Designing a minibinder against 6-pyruvoyl-tetrahydropterin synthase

The target is COG0720 6-pyruvoyl-tetrahydropterin synthase.

Target sequence: MQTSAIRQIGFDAGHRVHGHESKCATFHGHRYTAEIYCKAIEGALDGLGRVIDFSVIKTKIGAWIDTHWDHAMVVWKNDPDLPHIKACTGFKPVFECDFNPTAENMAAFLLNHVCPSLLTNTGVIVHRIRLWETPNCYVEVDLC

Starting binder: ETITIKVPEELQEEIYFDMIDFLARLGEFHLYQRGNKHYLEGSDKRFRYRLIRDGDDWYLEISRR

The two are predicted to dock like this:
Amino acid sequence: MQTSAIRQIGFDAGHRVHGHESKCATFHGHRYTAEIYCKAIEGALDGLGRVIDFSVIKTKIGAWIDTHWDHAMVVWKNDPDLPHIKACTGFKPVFECDFNPTAENMAAFLLNHVCPSLLTNTGVIVHRIRLWETPNCYVEVDLC
Amino acid sequence: ETITIKVPEELQEEIYFDMIDFLARLGEFHLYQRGNKHYLEGSDKRFRYRLIRDGDDWYLEISRR
Repeated sequence: MQTSAIRQIGFDAGHRVHGHESKCATFHGHRYTAEIYCKAIEGALDGLGRVIDFSVIKTKIGAWIDTHWDHAMVVWKNDPDLPHIKACTGFKPVFECDFNPTAENMAAFLLNHVCPSLLTNTGVIVHRIRLWETPNCYVEVDLC
Repeated sequence: ETITIKVPEELQEEIYFDMIDFLARLGEFHLYQRGNKHYLEGSDKRFRYRLIRDGDDWYLEISRR
């Protein structure tokens, strides 16, 4: 039996999917909600009967999102419009990434790169990310 | 019918972030440039909301759709 602890983290991010022919090819943003699914690496609950303190998910993963994606534009580093976007964004640097910033790729980046680095020495891993791009649409990525 | 409010310089950062939060919760926000002005825009069923940035002169605009 495996127990997962889940925390939701909301953020407002703009993005541009380069090459898309729909409205996603415009400079626009949404309220995202990331569901962070944690489990203990050894499968055991802690001394208080928890997978992890939910506040640790907020202070580690939430803080990263607040710094890098919240109220920011997430843009492929080779997007030809990158200089224009930088001129438009105001007070936070553009998050320049190595991928086309679809919800699928953003969720995969959290799962495979961000979360592992932030949970080092906690005994806990993130094994699933569900990323809501709107209240009606999400993507889900799993380690397994 | 349009209401326009000049944004004091000391409130520009707070208003920029608050507008993003407000518009994203309505559904979505848009960033674009027209001429020398930068726009942060969104709408609900009745109104269009814009933060218009003309260099150091910033305006909040609310207009009927």

Every structure and binding outcome here is computed rather than measured.

Variant 1. Do the binder mutations A24Q and R25S compromise binding relative to the starting design, our first parent? Result: Yes, severely, by prediction. The parent's A24 rests against target D12 and R31, while R25 lies near the like-charged target R31. The variant has no reliable docked structure. Removing a repulsion should be harmless, so glutamine may be too large for position 24.

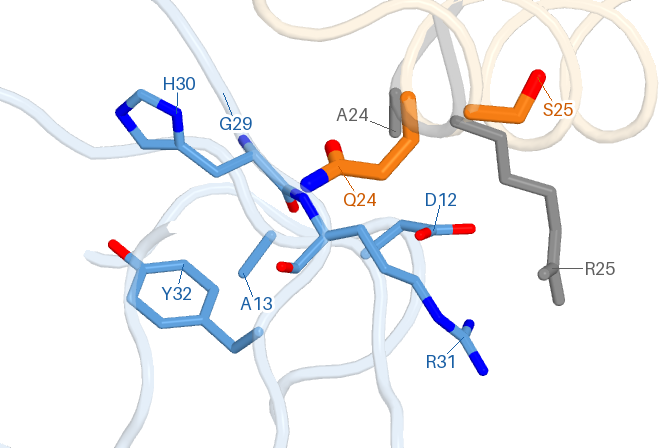
A24Q and R25S overlaid on the parent's pose near target D12 and R31, with old side chains gray, new ones orange and target residues blue. The close-ups each come from a single predicted structure, whose polar contacts are dashed; the text follows the consensus of the predictions, so the two can differ.

Variant 2. Do D21L, R25K and F29M favour binding or disfavour it? Result: They strongly disfavour predicted binding. No convincing complex emerges. Leucine removes an acid near target D12, and lysine keeps the positive charge at 25. The parent's F29 lies against target A13, G14 and G29, a backbone-rich surface that may suit a flat ring better than flexible methionine.

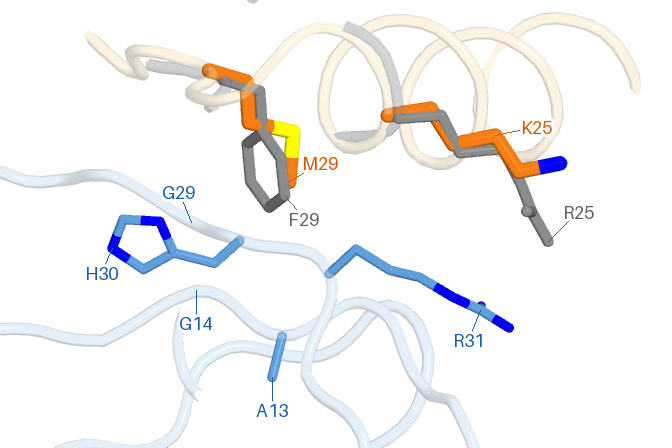
F29M and R25K overlaid on the parent's pose near target A13, G14, G29 and R31.

Variant 3. How do F17I, L31F and R53Y affect recognition of the target? Result: Predicted recognition suffers. I17 still touches target H71 but loses the backbone hydrogen bond to it, along with packing on target F91 and K92. Y53 gives up arginine's hydrogen bond to the target C88 backbone. F31 adds packing on target F27 and T89, but the losses may outweigh this.

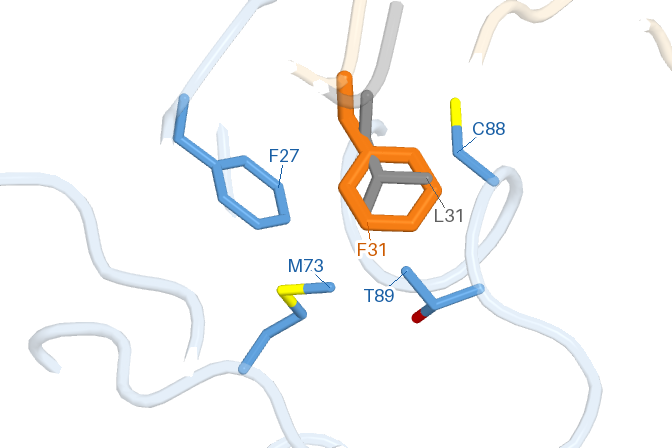
L31F with target F27, M73, C88 and T89.

Variant 4. Do F29D and L31Y compromise binding? Result: Yes, the prediction is much poorer. The binder finds no dependable placement. In the parent, F29 and L31 form backbone hydrogen bonds with target G29 and F27, pairing strand with strand. Putting a charge and a hydroxyl into their packed positions plausibly destabilises that pairing.

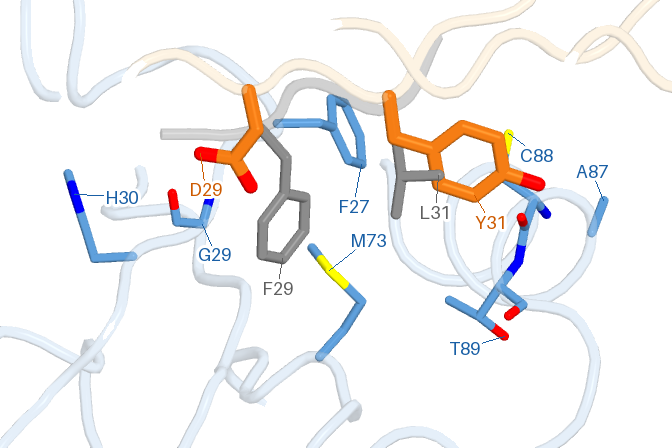
L31Y and F29D overlaid on the parent's pose near target F27, G29 and M73.

Variant 5. Do F17N, D21E and R25N help binding or hinder it? Result: They hinder it in the model. N17 keeps its contacts with target H71 and hydrogen-bonds to target K92, but leaves target F91. E21 still places an acid near target D12, and N25 only grazes target D12 and R31. These contacts do not single out a cause.

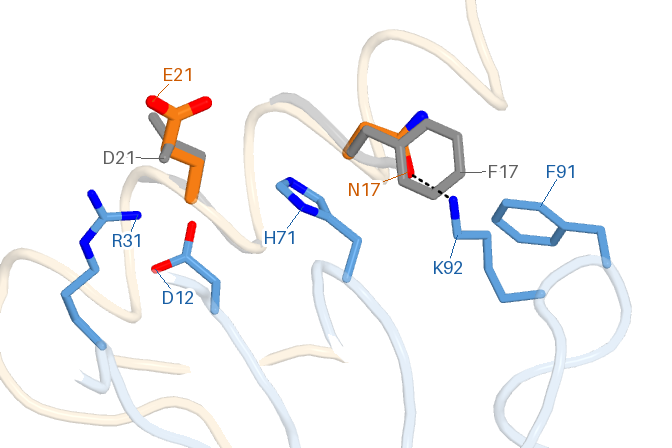
F17N and D21E with target D12, R31, H71, F91 and K92.

Variant 6. What do R25N and F29M do to recognition? Result: It is predicted to suffer badly. No trustworthy pose remains. Variant 5 still docked with R25N, so suspicion falls on methionine replacing the ring that covers target A13, G14 and G29.

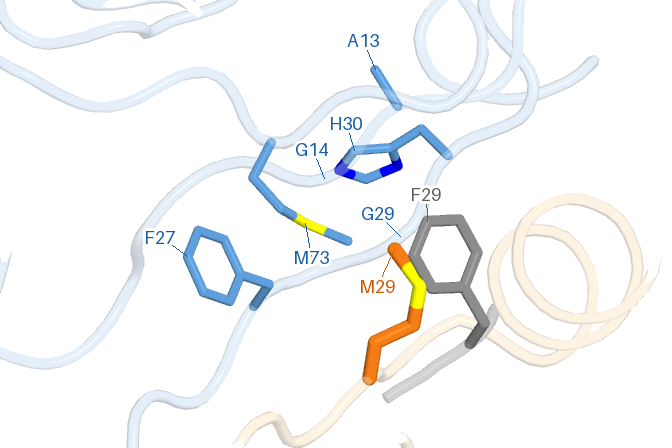
F29M with target A13, G14, G29 and M73.

Variant 7. Do I20N and Q33D compromise binding? Result: Yes, computed binding falls sharply. The model cannot settle on a complex. The parent's I20 packs against target H71, and Q33 hydrogen-bonds to target H84. Asparagine sacrifices hydrophobic surface and aspartate has less reach, so either could be responsible.

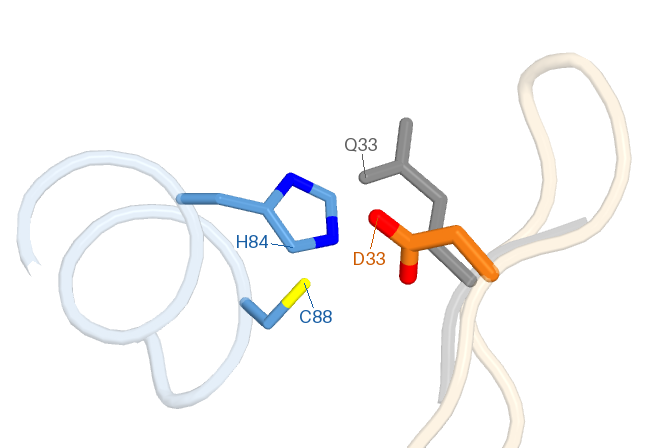
Q33D with target H84 and C88.

Variant 8. Do E13R, A24P and F29A favour binding or disfavour it? Result: They are expected to disfavour it heavily. Docking becomes unreliable. Arginine reverses the charge beside target F91, proline probably distorts the helix facing target D12 and R31, and alanine removes the ring at 29.

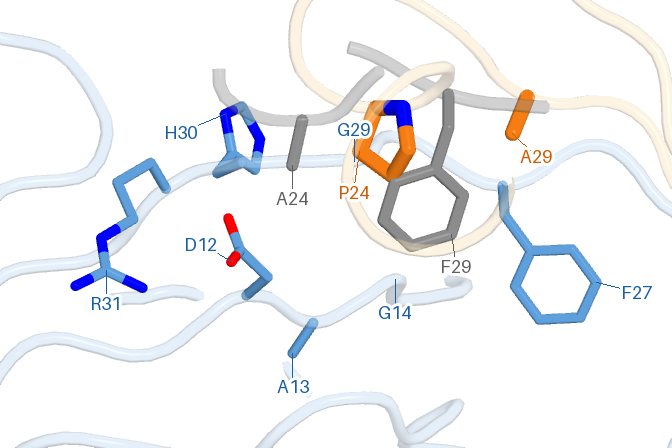
F29A and A24P with target D12, A13, G14, G29 and R31.

Variant 9. How do N36D and S43E affect recognition? Result: It looks essentially the same in the prediction. Neither loop position 36 nor strand position 43 contacts the target consistently, before or after, which probably explains why the added acids are tolerated. The starting design remains the parent.

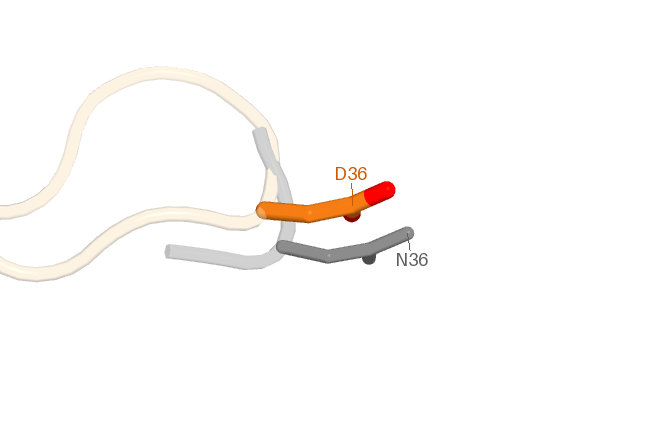
N36D, with no target residue close enough to draw.

Variant 10. Do R25A, H30M and Q33R compromise binding? Result: No, they are a predicted improvement. A25 removes the positive charge near target R31. M30 keeps the packing on target H28 and extends to target T26, while R33 preserves the hydrogen bond to target H84. Binder D21 gains hydrogen bonds to target H71 and the R31 backbone, though F17 leaves target K92. Less repulsion and broader packing may both contribute. This variant becomes the parent.

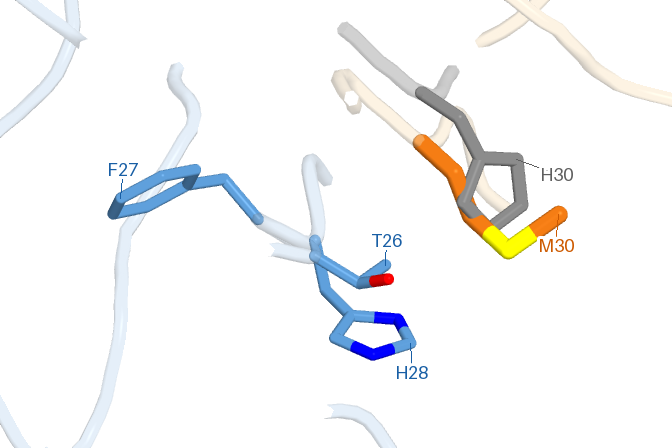
H30M with target T26, F27 and H28.

Variant 11. Do Q12W and A24M favour binding or disfavour it? Result: They greatly disfavour modelled binding. W12 packs on target F91, which glutamine only brushed. M24 trades target R31 for A13, G14 and G29, the surface binder F29 uses. The binder shifts and forms new backbone bonds, but F29 loses target A13 and D21 loses its bond to target R31. Crowding at 24 is a plausible cause.

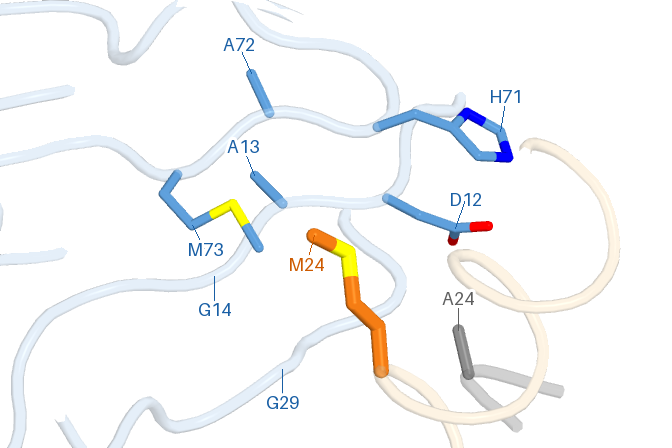
A24M with target D12, A13, G14 and G29.

Variant 12. What is the effect of Y16K and I20V on recognition? Result: Predicted recognition suffers greatly. K16 touches target G90 in place of F91, and binder E13 and F17 also lose target F91. The shorter V20 still meets target H71, but D21 no longer packs there. The helix seems less well seated without the tyrosine ring and the fuller isoleucine.

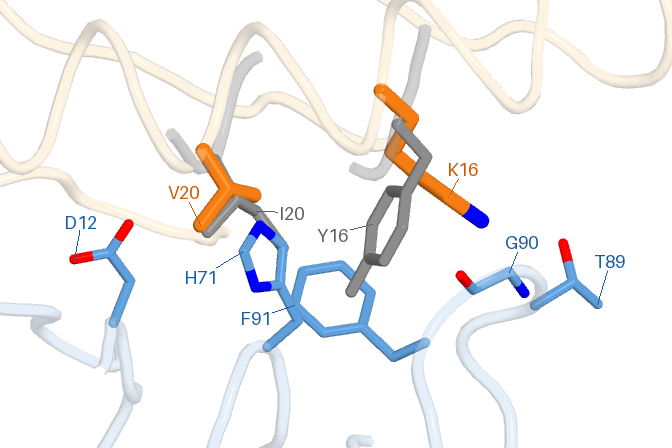
Y16K and I20V with target H71, G90 and F91.

Variant 13. Do F17N and H38V compromise binding? Result: No, the prediction improves. N17 gives up target F91 but keeps its packing and backbone hydrogen bond with target H71. V38, well suited to a strand, packs on target C88 as histidine did. Binder Y16 gains target G90 and L31 gains target F27, although D21 now nears the like-charged target D70. F17N also appeared in the poorer variant 5, so its effect may depend on its companions. Both mutations enter the parent.

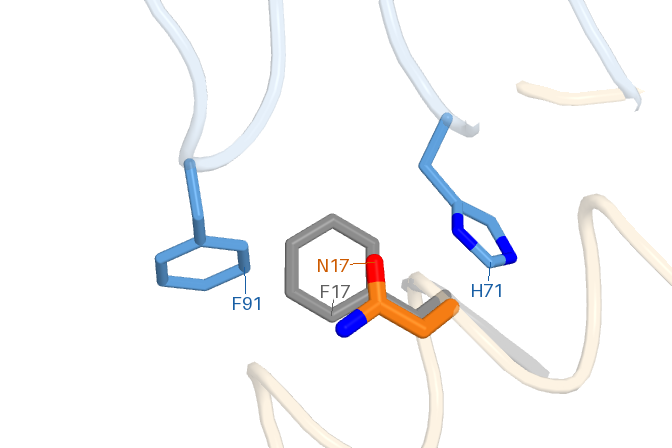
F17N with target H71 and F91.

Variant 14. Do I20V and L31Y help binding or hinder it? Result: They hinder it severely in the model. V20 retains target H71. Y31 keeps target F27 and M73 but loses C88. Binder F29 slips from target A13 and G14 and, along with E28, picks up target H30. Tyrosine may be too bulky here, though I20V also featured in variant 12 and could share the blame.

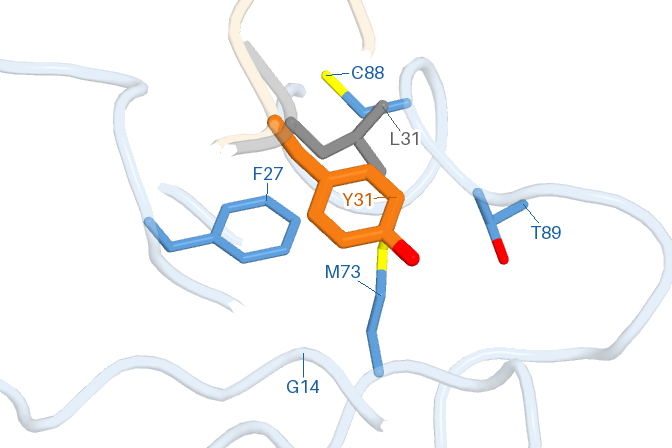
L31Y with target F27, M73 and C88.

Variant 15. How do Q12G and E13F affect recognition? Result: It is predicted to suffer. G12 loses a faint contact with target F91, while F13 covers both target G90 and F91. Binder Y16 and W58 lose target F91, and R53 loses its bond to the target T89 backbone. The new ring may displace established contacts, and glycine may loosen the helix.

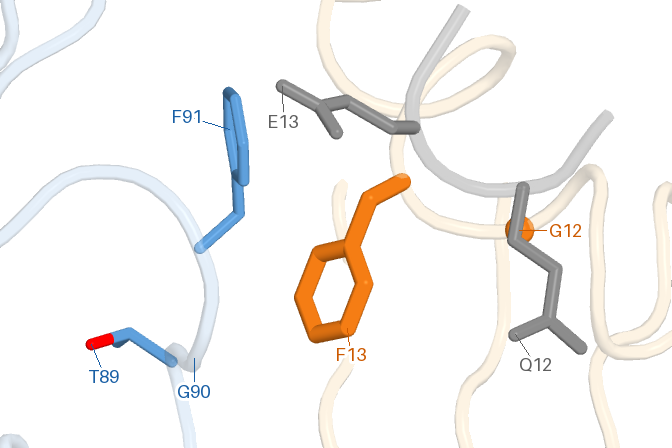
E13F and Q12G with target T89, G90 and F91.

Variant 16. Do F29N and R53L compromise binding? Result: Yes, drastically, by prediction. No credible complex is found. Asparagine lacks the ring that covered target A13, G14, G29 and M73, and leucine's side chain cannot reproduce arginine's hydrogen bonds to the backbone of target C88 and T89.

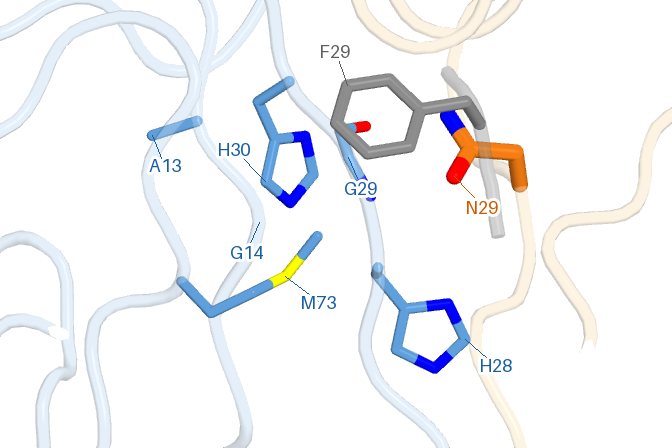
F29N with target A13, G14, G29 and M73.

Variant 17. Do D21S and E28R favour binding or disfavour it? Result: They favour predicted binding. S21 stops packing on target H71 but keeps the hydrogen bonds to it and to the target R31 backbone, without placing a negative charge near target D12 and D70. In the binder's loop, E28 only skimmed target G29 and H30, whereas R28 hydrogen-bonds to target H28. Either change could explain the gain, and both are kept.

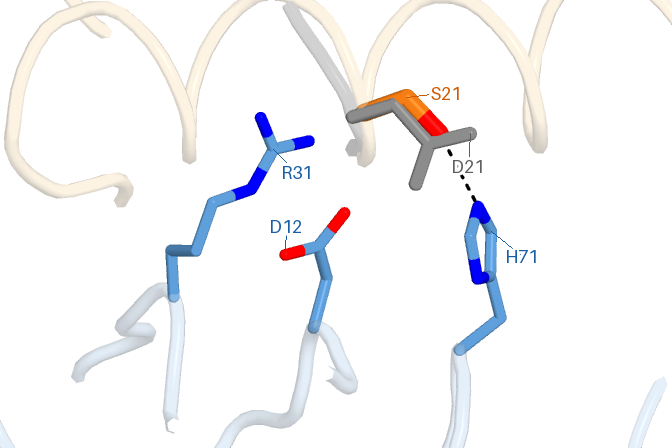
D21S with target D12, R31 and H71.

Variant 17 is the best design overall. It carries F17N, D21S, R25A, E28R, H30M, Q33R and H38V, and is predicted to bind far better than the start, with a confidently modelled interface.

Final binder: ETITIKVPEELQEEIYNDMISFLAALGRFMLYRRGNKVYLEGSDKRFRYRLIRDGDDWYLEISRR

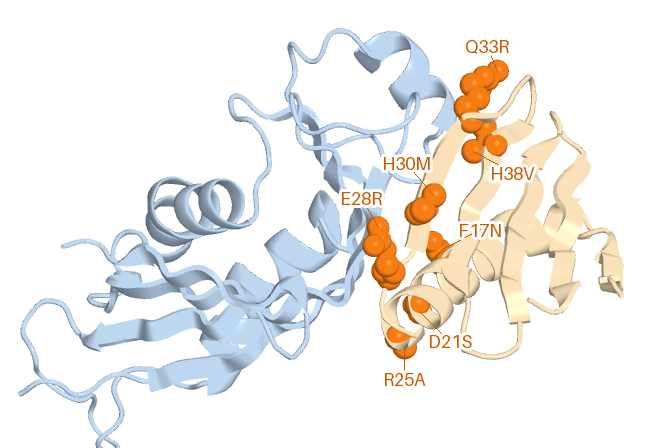
The final complex, with the target pale blue, the binder pale orange and side chains that differ from the start as orange spheres.

What does this target want? Mutations always came in groups, so preferences at single positions are inferences. The predictions favour a binder strand that pairs with the backbone of target F27 and G29. It carries an aromatic F29 over target A13 and G14, methionine at 30 against target T26 and H28, and a medium-sized hydrophobic L31 against target M73 and C88. Just before it, R28 offers a hydrogen bond to target H28.

Along the binder's helix, the predictions favour a small A24, hydrophobic I20 against target H71, and neutral residues at 21 and 25, ideally with hydrogen bonding at 21. Position 17 can be polar while keeping its hold on target H71. Binder E13, Y16 and W58 surround target F91, compact V38 meets target C88, and the long R53 reaches the target T89 backbone.

The predictions argue against replacing F29, whose every substitution came with the loss of a reliable pose. They also discourage bulk or proline at 24, larger rings at 31, trimming I20, removing Y16 or R53, and placing like charges beside target D12, D70 or R31.